A minibinder against guanylate kinase

The binder covers a largely helical surface of guanylate kinase from leotiomyceta. One target helix supplies much of the site, presenting small hydrophobic side chains, threonines and a tyrosine among charged residues. A neighboring helix and a proline-containing loop lie on its flanks.

Target sequence: MASELPTDRRPLVISGPSGVGKGTLFKLLFQRHPDTFTLSVSHTTRGPRAGEQDGVDYHYVTKDAFRDLIAHDGFVEHAQFGDNLYGTSKKTIADQTAKGKVVVLDIEMEGVKQVQKSDMDARYVFVAPPSADELERRLRGRGTESEASIQKRLTQAKVELAYAETGVHDKVIINEDLETAYKELEDFVYKA

Starting binder, 63 residues: SSEELVRAIYEEIIEGSGREDELFDENGELKREAMKKILSRWFSEEEVEEIIRRLERLVKESQ

Predicted starting complex, target first:
Amino acid sequence: MASELPTDRRPLVISGPSGVGKGTLFKLLFQRHPDTFTLSVSHTTRGPRAGEQDGVDYHYVTKDAFRDLIAHDGFVEHAQFGDNLYGTSKKTIADQTAKGKVVVLDIEMEGVKQVQKSDMDARYVFVAPPSADELERRLRGRGTESEASIQKRLTQAKVELAYAETGVHDKVIINEDLETAYKELEDFVYKA
Amino acid sequence: SSEELVRAIYEEIIEGSGREDELFDENGELKREAMKKILSRWFSEEEVEEIIRRLERLVKESQ
């Protein structure tokens, strides 16, 4: 049941607001199908932190190398976060696809817009919380962030949720119960 | 803030979206029902009305 390759092997774009539990869904997908799916390793201009490895956590590149990739249309999406650039390379996706993997892109709204405008044929899944109140509750769960920081994250999340309501995704999964949400993801991915 | 939210919705969802026929009528005015559909699940009815009213103002100012 769990180890077959899906018929549809296009890259899988998964997005959803911070705090929705998207990462846990990825981990279950990879754990239950260990030879089938792989996360696309992003390029970044930031330096590696302690314990990070090139080609595993990120492809660490200089700003000049990153801009060269932009100039040669080497990314399906890229964005700036703080002083650093992040992007998903076409080569990474192609290399992993050639190995027989379904490549998973974990990207945010701006990246989704870019991939949709590109010539890459992908499937789009959005992971949503059951409600705005539940999202806020999940974002506040540690109690260590300032009210200003929480409100900024909540605002950003609500904009992304509103964007999803425009109908840009092939599947929307409400993550209320983890196993239920996971089964919806698995069923979607393996659907012919 | 509510001003930041309204500006983000304008910038991320409306401006340059490629959805102008879905979001604006023939007179260049924002379609309220289209915006309600996008916003109503995640915002209260009061928030939706205020967001739309402020979006209408931003659209007029950008014209």

All structures and outcomes here are computed rather than measured, with the effect of each edit judged from how a model rates the predicted interface.

1. K36R, in the binder's third helix, is predicted to be neutral. Neither lysine nor arginine makes a lasting contact with the target, so the exchange of one positive side chain for another probably goes unfelt. The starting design remains the parent, the best design so far and the one on which the next edit is made.

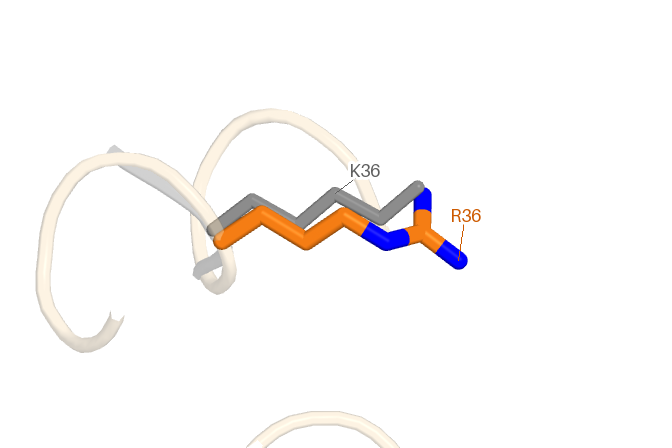
K36R is shown with the old side chain in gray and the new in orange; target residues, blue in the close-ups, are too distant to be drawn here. Only one of the repeated predictions is pictured each time, with dashes for its possible hydrogen bonds; the text goes by what most predictions agree on, which may be fewer bonds.

2. I13L, in the first helix, weakens predicted binding. Both isomers rest against target Ala162 and Tyr163, so the contacts do not explain the loss. Leucine branches farther from the backbone and may fit this patch less well. Ile13 stays.

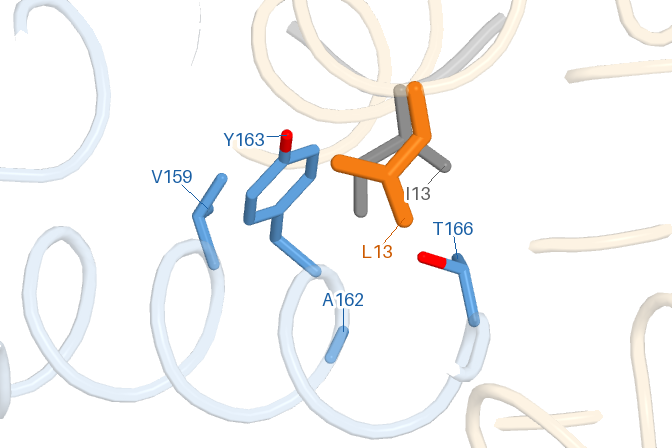
I13L is shown beside target Val159, Ala162, Tyr163 and Thr166.

3. With E12S, R19Q and W42P together, the design is far less likely to bind, by the model, and cannot be placed reliably on the target. In the parent, Glu12 forms a salt bridge with target Lys113, and Arg19 hydrogen-bonds to the backbone of target Thr166. Binder Trp42, in a loop, lies against target Ala128, Pro129, Ser131, Ala132, Leu161 and Glu165, and hydrogen-bonds to the last. Losing that broad indole ring is a plausible cause, but the edits are not tested separately. All three are dropped.

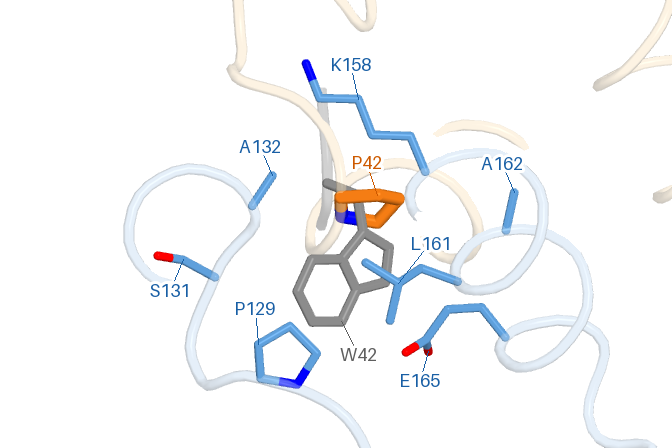
W42P is shown among target Pro129, Ser131, Ala132, Lys158, Leu161, Ala162 and Glu165.

4. A8G, in the first helix, strengthens the modelled interaction. The alanine methyl group presses on target Val159, whereas glycine only grazes it. Glycine usually costs helix stability, but removing the methyl may let this helix settle more comfortably against the valine. The design becomes the parent.

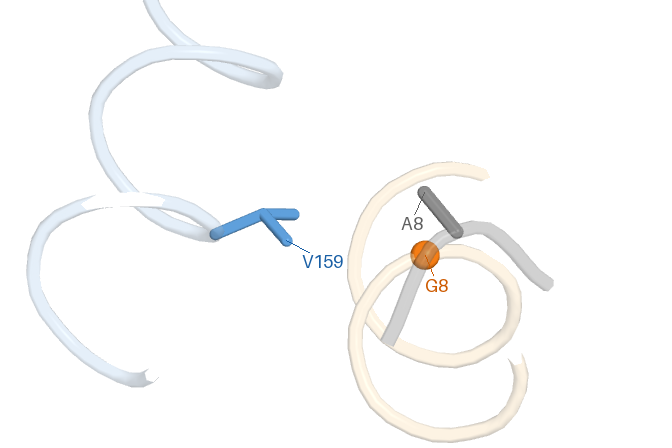
A8G is shown opposite target Val159.

5. L5K, a turn earlier in the same helix, is disfavored by the calculation. The parent's leucine leans on target Lys158, while the new lysine lies against target Thr155. Other contacts shift too: binder Ile9 gains contact with target Val159 and new backbone hydrogen bonds appear, but binder Arg41 and Trp42 lose packing against target Glu165 and Ala128, respectively. A positive charge near target Lys158 may be the liability. Leu5 is retained.

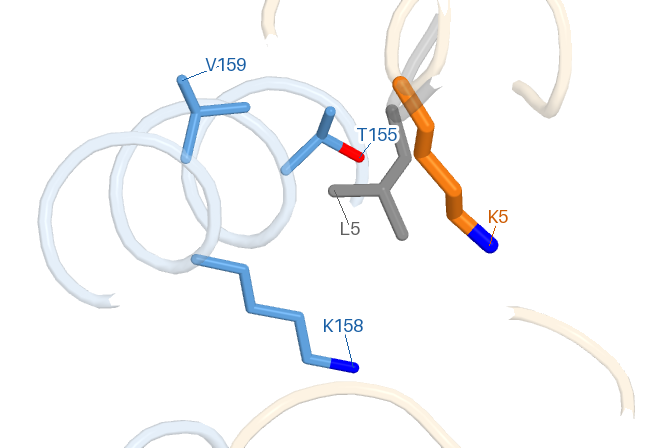
L5K is shown with target Thr155, Lys158 and Val159.

6. E12N, also in the first helix, is predicted to be beneficial. The glutamate pairs with target Lys113 but also sits near the like charge of target Glu110. Asparagine hydrogen-bonds to that lysine and keeps the packing against target Met109 and Val159. Relief from repulsion seems to outweigh the lost salt bridge. Asn12 joins Gly8 in the parent.

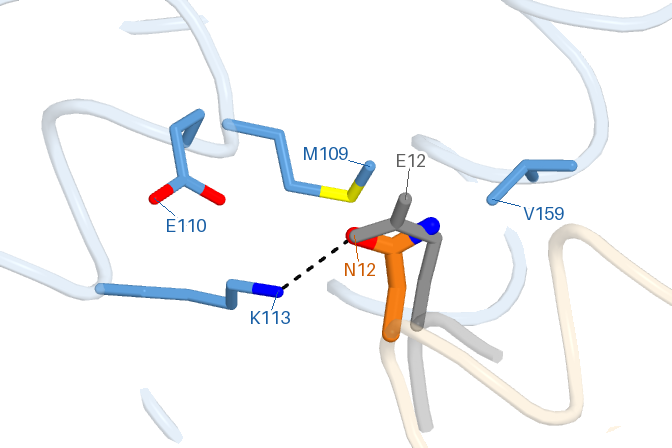
E12N is shown with target Met109, Glu110, Lys113 and Val159.

7. E4L, near the start of the first helix, leaves predicted binding about the same. Either side chain merely brushes target Thr155, so leucine probably buries little surface. Elsewhere, the salt bridge from binder Arg41 to target Glu165 disappears without evident cost. The edit is not kept.

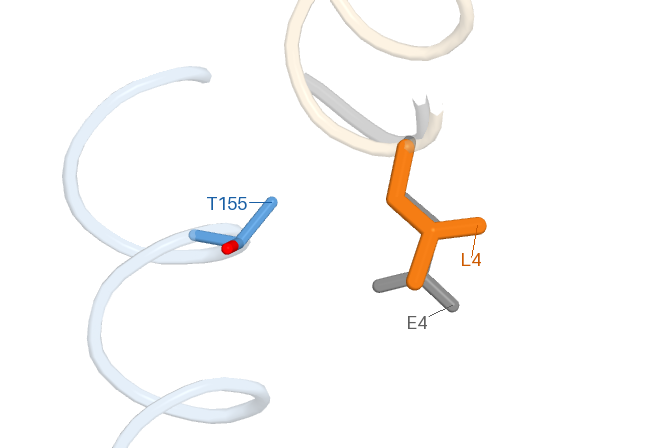
E4L is shown near target Thr155.

8. R41K, in the loop after the third helix, is neither favored nor disfavored by the calculation. Lysine still lies against target Glu165 but lacks arginine's salt bridge to it. That ion pair apparently adds little, as is common where water competes for the charges. The parent keeps Arg41.

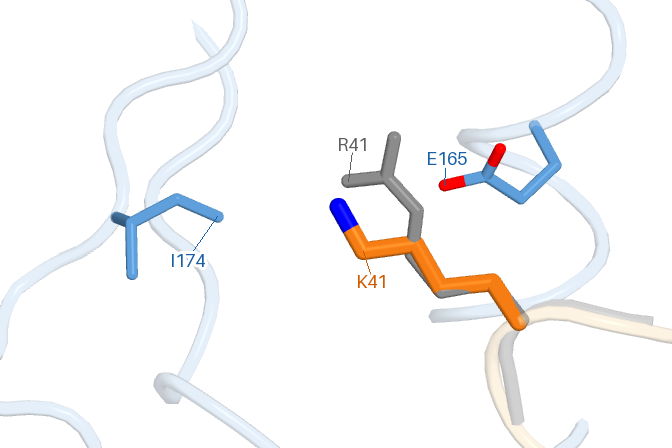
R41K is shown with target Glu165 and Ile174.

9. With L39I, in the third helix, the modelled interaction gets weaker. Both residues scarcely reach target Ala162, leaving no explanation in the contacts. A β-branched side chain might disturb the helix or the binder's own packing. Leu39 stays.

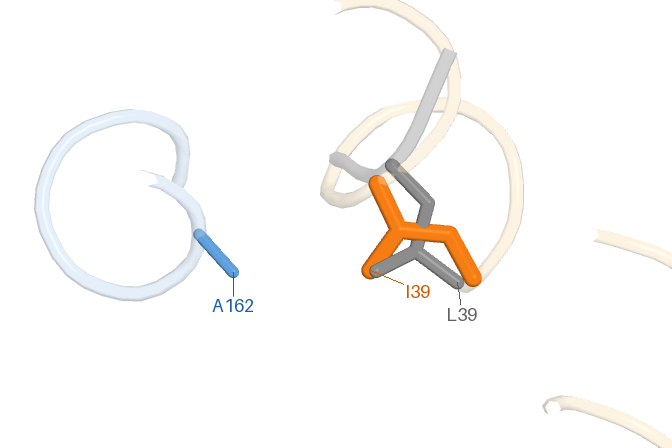
L39I is shown near target Ala162.

10. R19L, in the second helix, is predicted to be neutral. Leucine gives up arginine's hydrogen bond to the backbone of target Thr166 but still rests on that residue. This suggests that nonpolar contact can serve about as well here. The parent is unchanged.

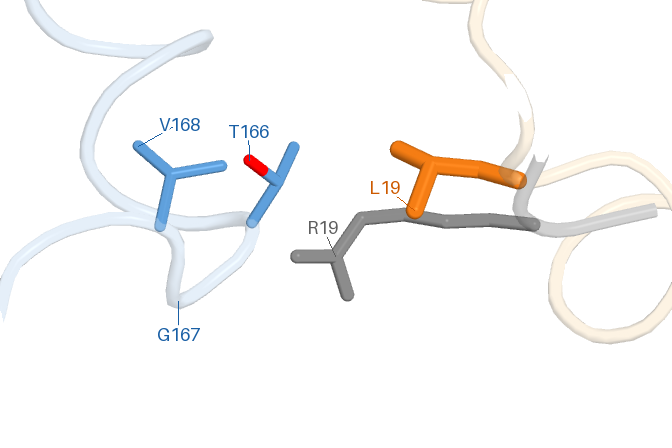
R19L is shown beside target Thr166, Gly167 and Val168.

11. S1N, at the amino terminus, makes little difference to predicted binding. Serine hardly meets target Thr155, whereas asparagine forms a backbone hydrogen bond with it. A bond at a mobile chain end may only just repay the cost of ordering it. Ser1 is retained.

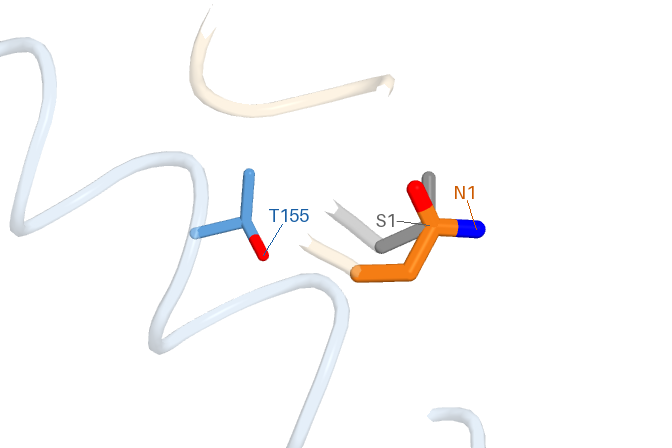
S1N is shown with target Thr155.

12. The combination of L5I, R19W and I38P is predicted to be strongly deleterious. Binder Ile5 still meets target Thr155, and binder Trp19 preserves both the packing and the backbone hydrogen bond at target Thr166. In the third helix, however, Ile38 sits firmly on target Ala162 and Thr166, which proline only skims. Binder Asn12 also loses contact with target Val159, and binder Arg41 with target Glu165. Proline, which removes bulk and interrupts helical hydrogen bonding, is the likeliest cause, though its effect is not isolated. None of the edits is kept.

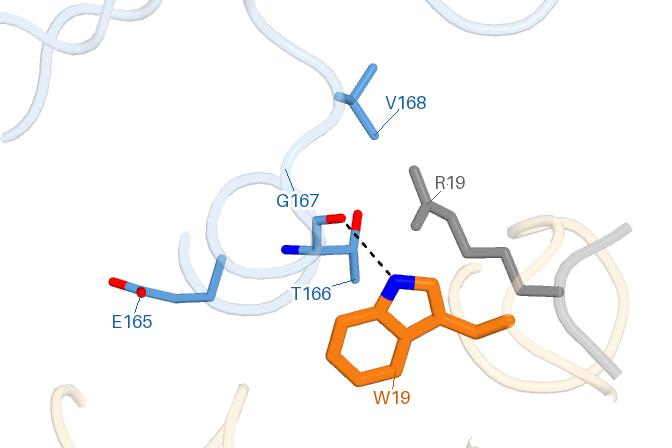
R19W is shown with target Glu165, Thr166, Gly167 and Val168.

13. The combination of L5M, I9V and I13V, all in the first helix, makes the design more likely to bind, by the model. Met5 keeps the contact with target Thr155, and Val9, like the isoleucine before it, only grazes target Val159. Val13 holds target Ala162 and Tyr163 but gives up Thr166, which Ile13 reaches in this parent. Binder Ser17 now settles on target Tyr163 and Thr166, and binder Arg19 adds a hydrogen bond to the backbone of target Gly167, while the binder's Arg41 and Trp42 shed some packing. Smaller side chains may allow a closer approach, but no single edit can be credited. All three pass into the parent.

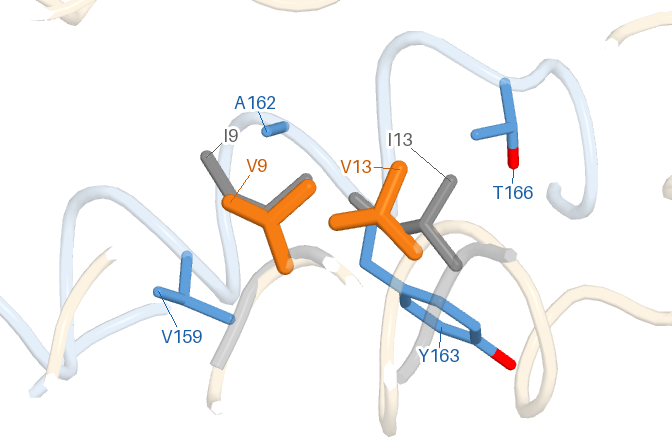
I13V and I9V are shown with target Val159, Ala162, Tyr163 and Thr166.

14. R41N leaves the modelled interaction about as strong as before. A hydrogen bond from this loop position replaces the salt bridge to target Glu165, and binder Arg19 loses its packing against target Gly167. As with lysine, the ion pair appears dispensable. Arg41 stays.

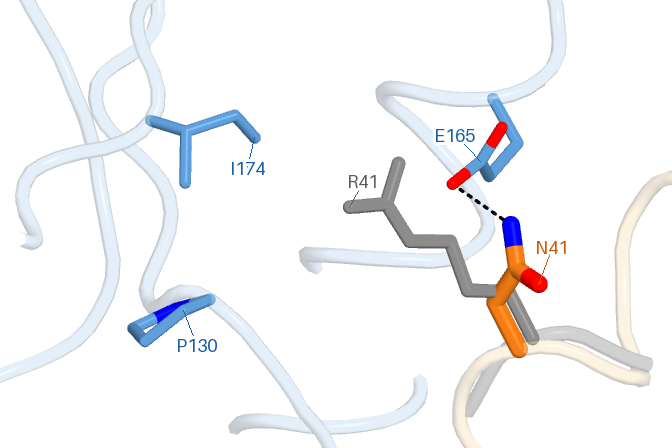
R41N is shown with target Pro130, Glu165 and Ile174.

15. E4L, made on the current parent, is predicted to be neutral. Leucine now lies against target Lys152 and Thr155, which glutamate only brushes. The added contact may be too exposed to matter, and the edit is not carried forward.

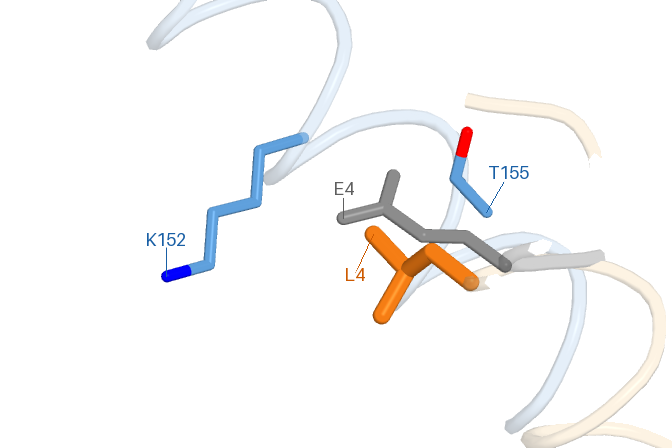
E4L is shown with target Lys152 and Thr155.

The best design overall is design 13, which carries L5M, A8G, I9V, E12N and I13V. Its predicted binding is far stronger than that of the starting design, and its interface is modelled with confidence.

Final sequence: SSEEMVRGVYENVIEGSGREDELFDENGELKREAMKKILSRWFSEEEVEEIIRRLERLVKESQ

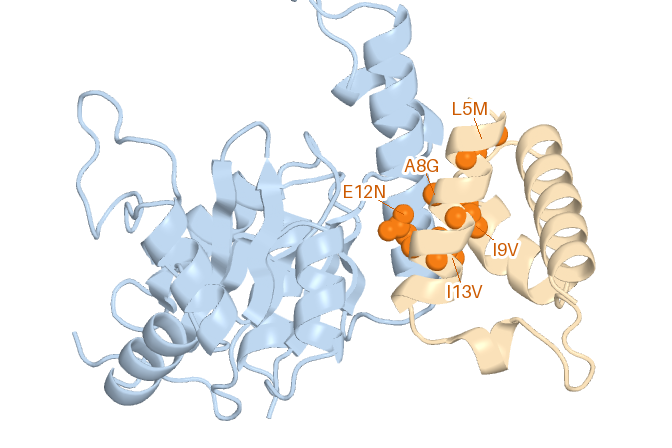
The final complex is shown with the target in pale blue, the binder in pale orange and the side chains that differ from the start as orange spheres.

On this target, the predictions favor compact side chains along the binder's first helix. Glycine suits position 8, opposite target Val159. Neutral asparagine suits position 12, where it can hydrogen-bond to target Lys113 without repelling target Glu110. Met5, Val9 and Val13 are favored as a set, and with Ser17 they follow the target helix from Thr155 to Thr166.

The rest of the modelled interface relies largely on bulkier binder residues: Ile38 on target Ala162 and Thr166, Trp42 between target Pro129 and Glu165, and Phe43 on target Lys158 and Val159. Binder Glu47 also pairs with target Lys158. None of these four is edited alone, so the case for keeping them rests mainly on their contacts. Binder positions 1, 4, 19, 36 and 41 tolerate the single edits tried. The predictions disfavor lysine at position 5, leucine at 13 and isoleucine at 39, and most strongly the combinations that put proline in place of Ile38 or Trp42.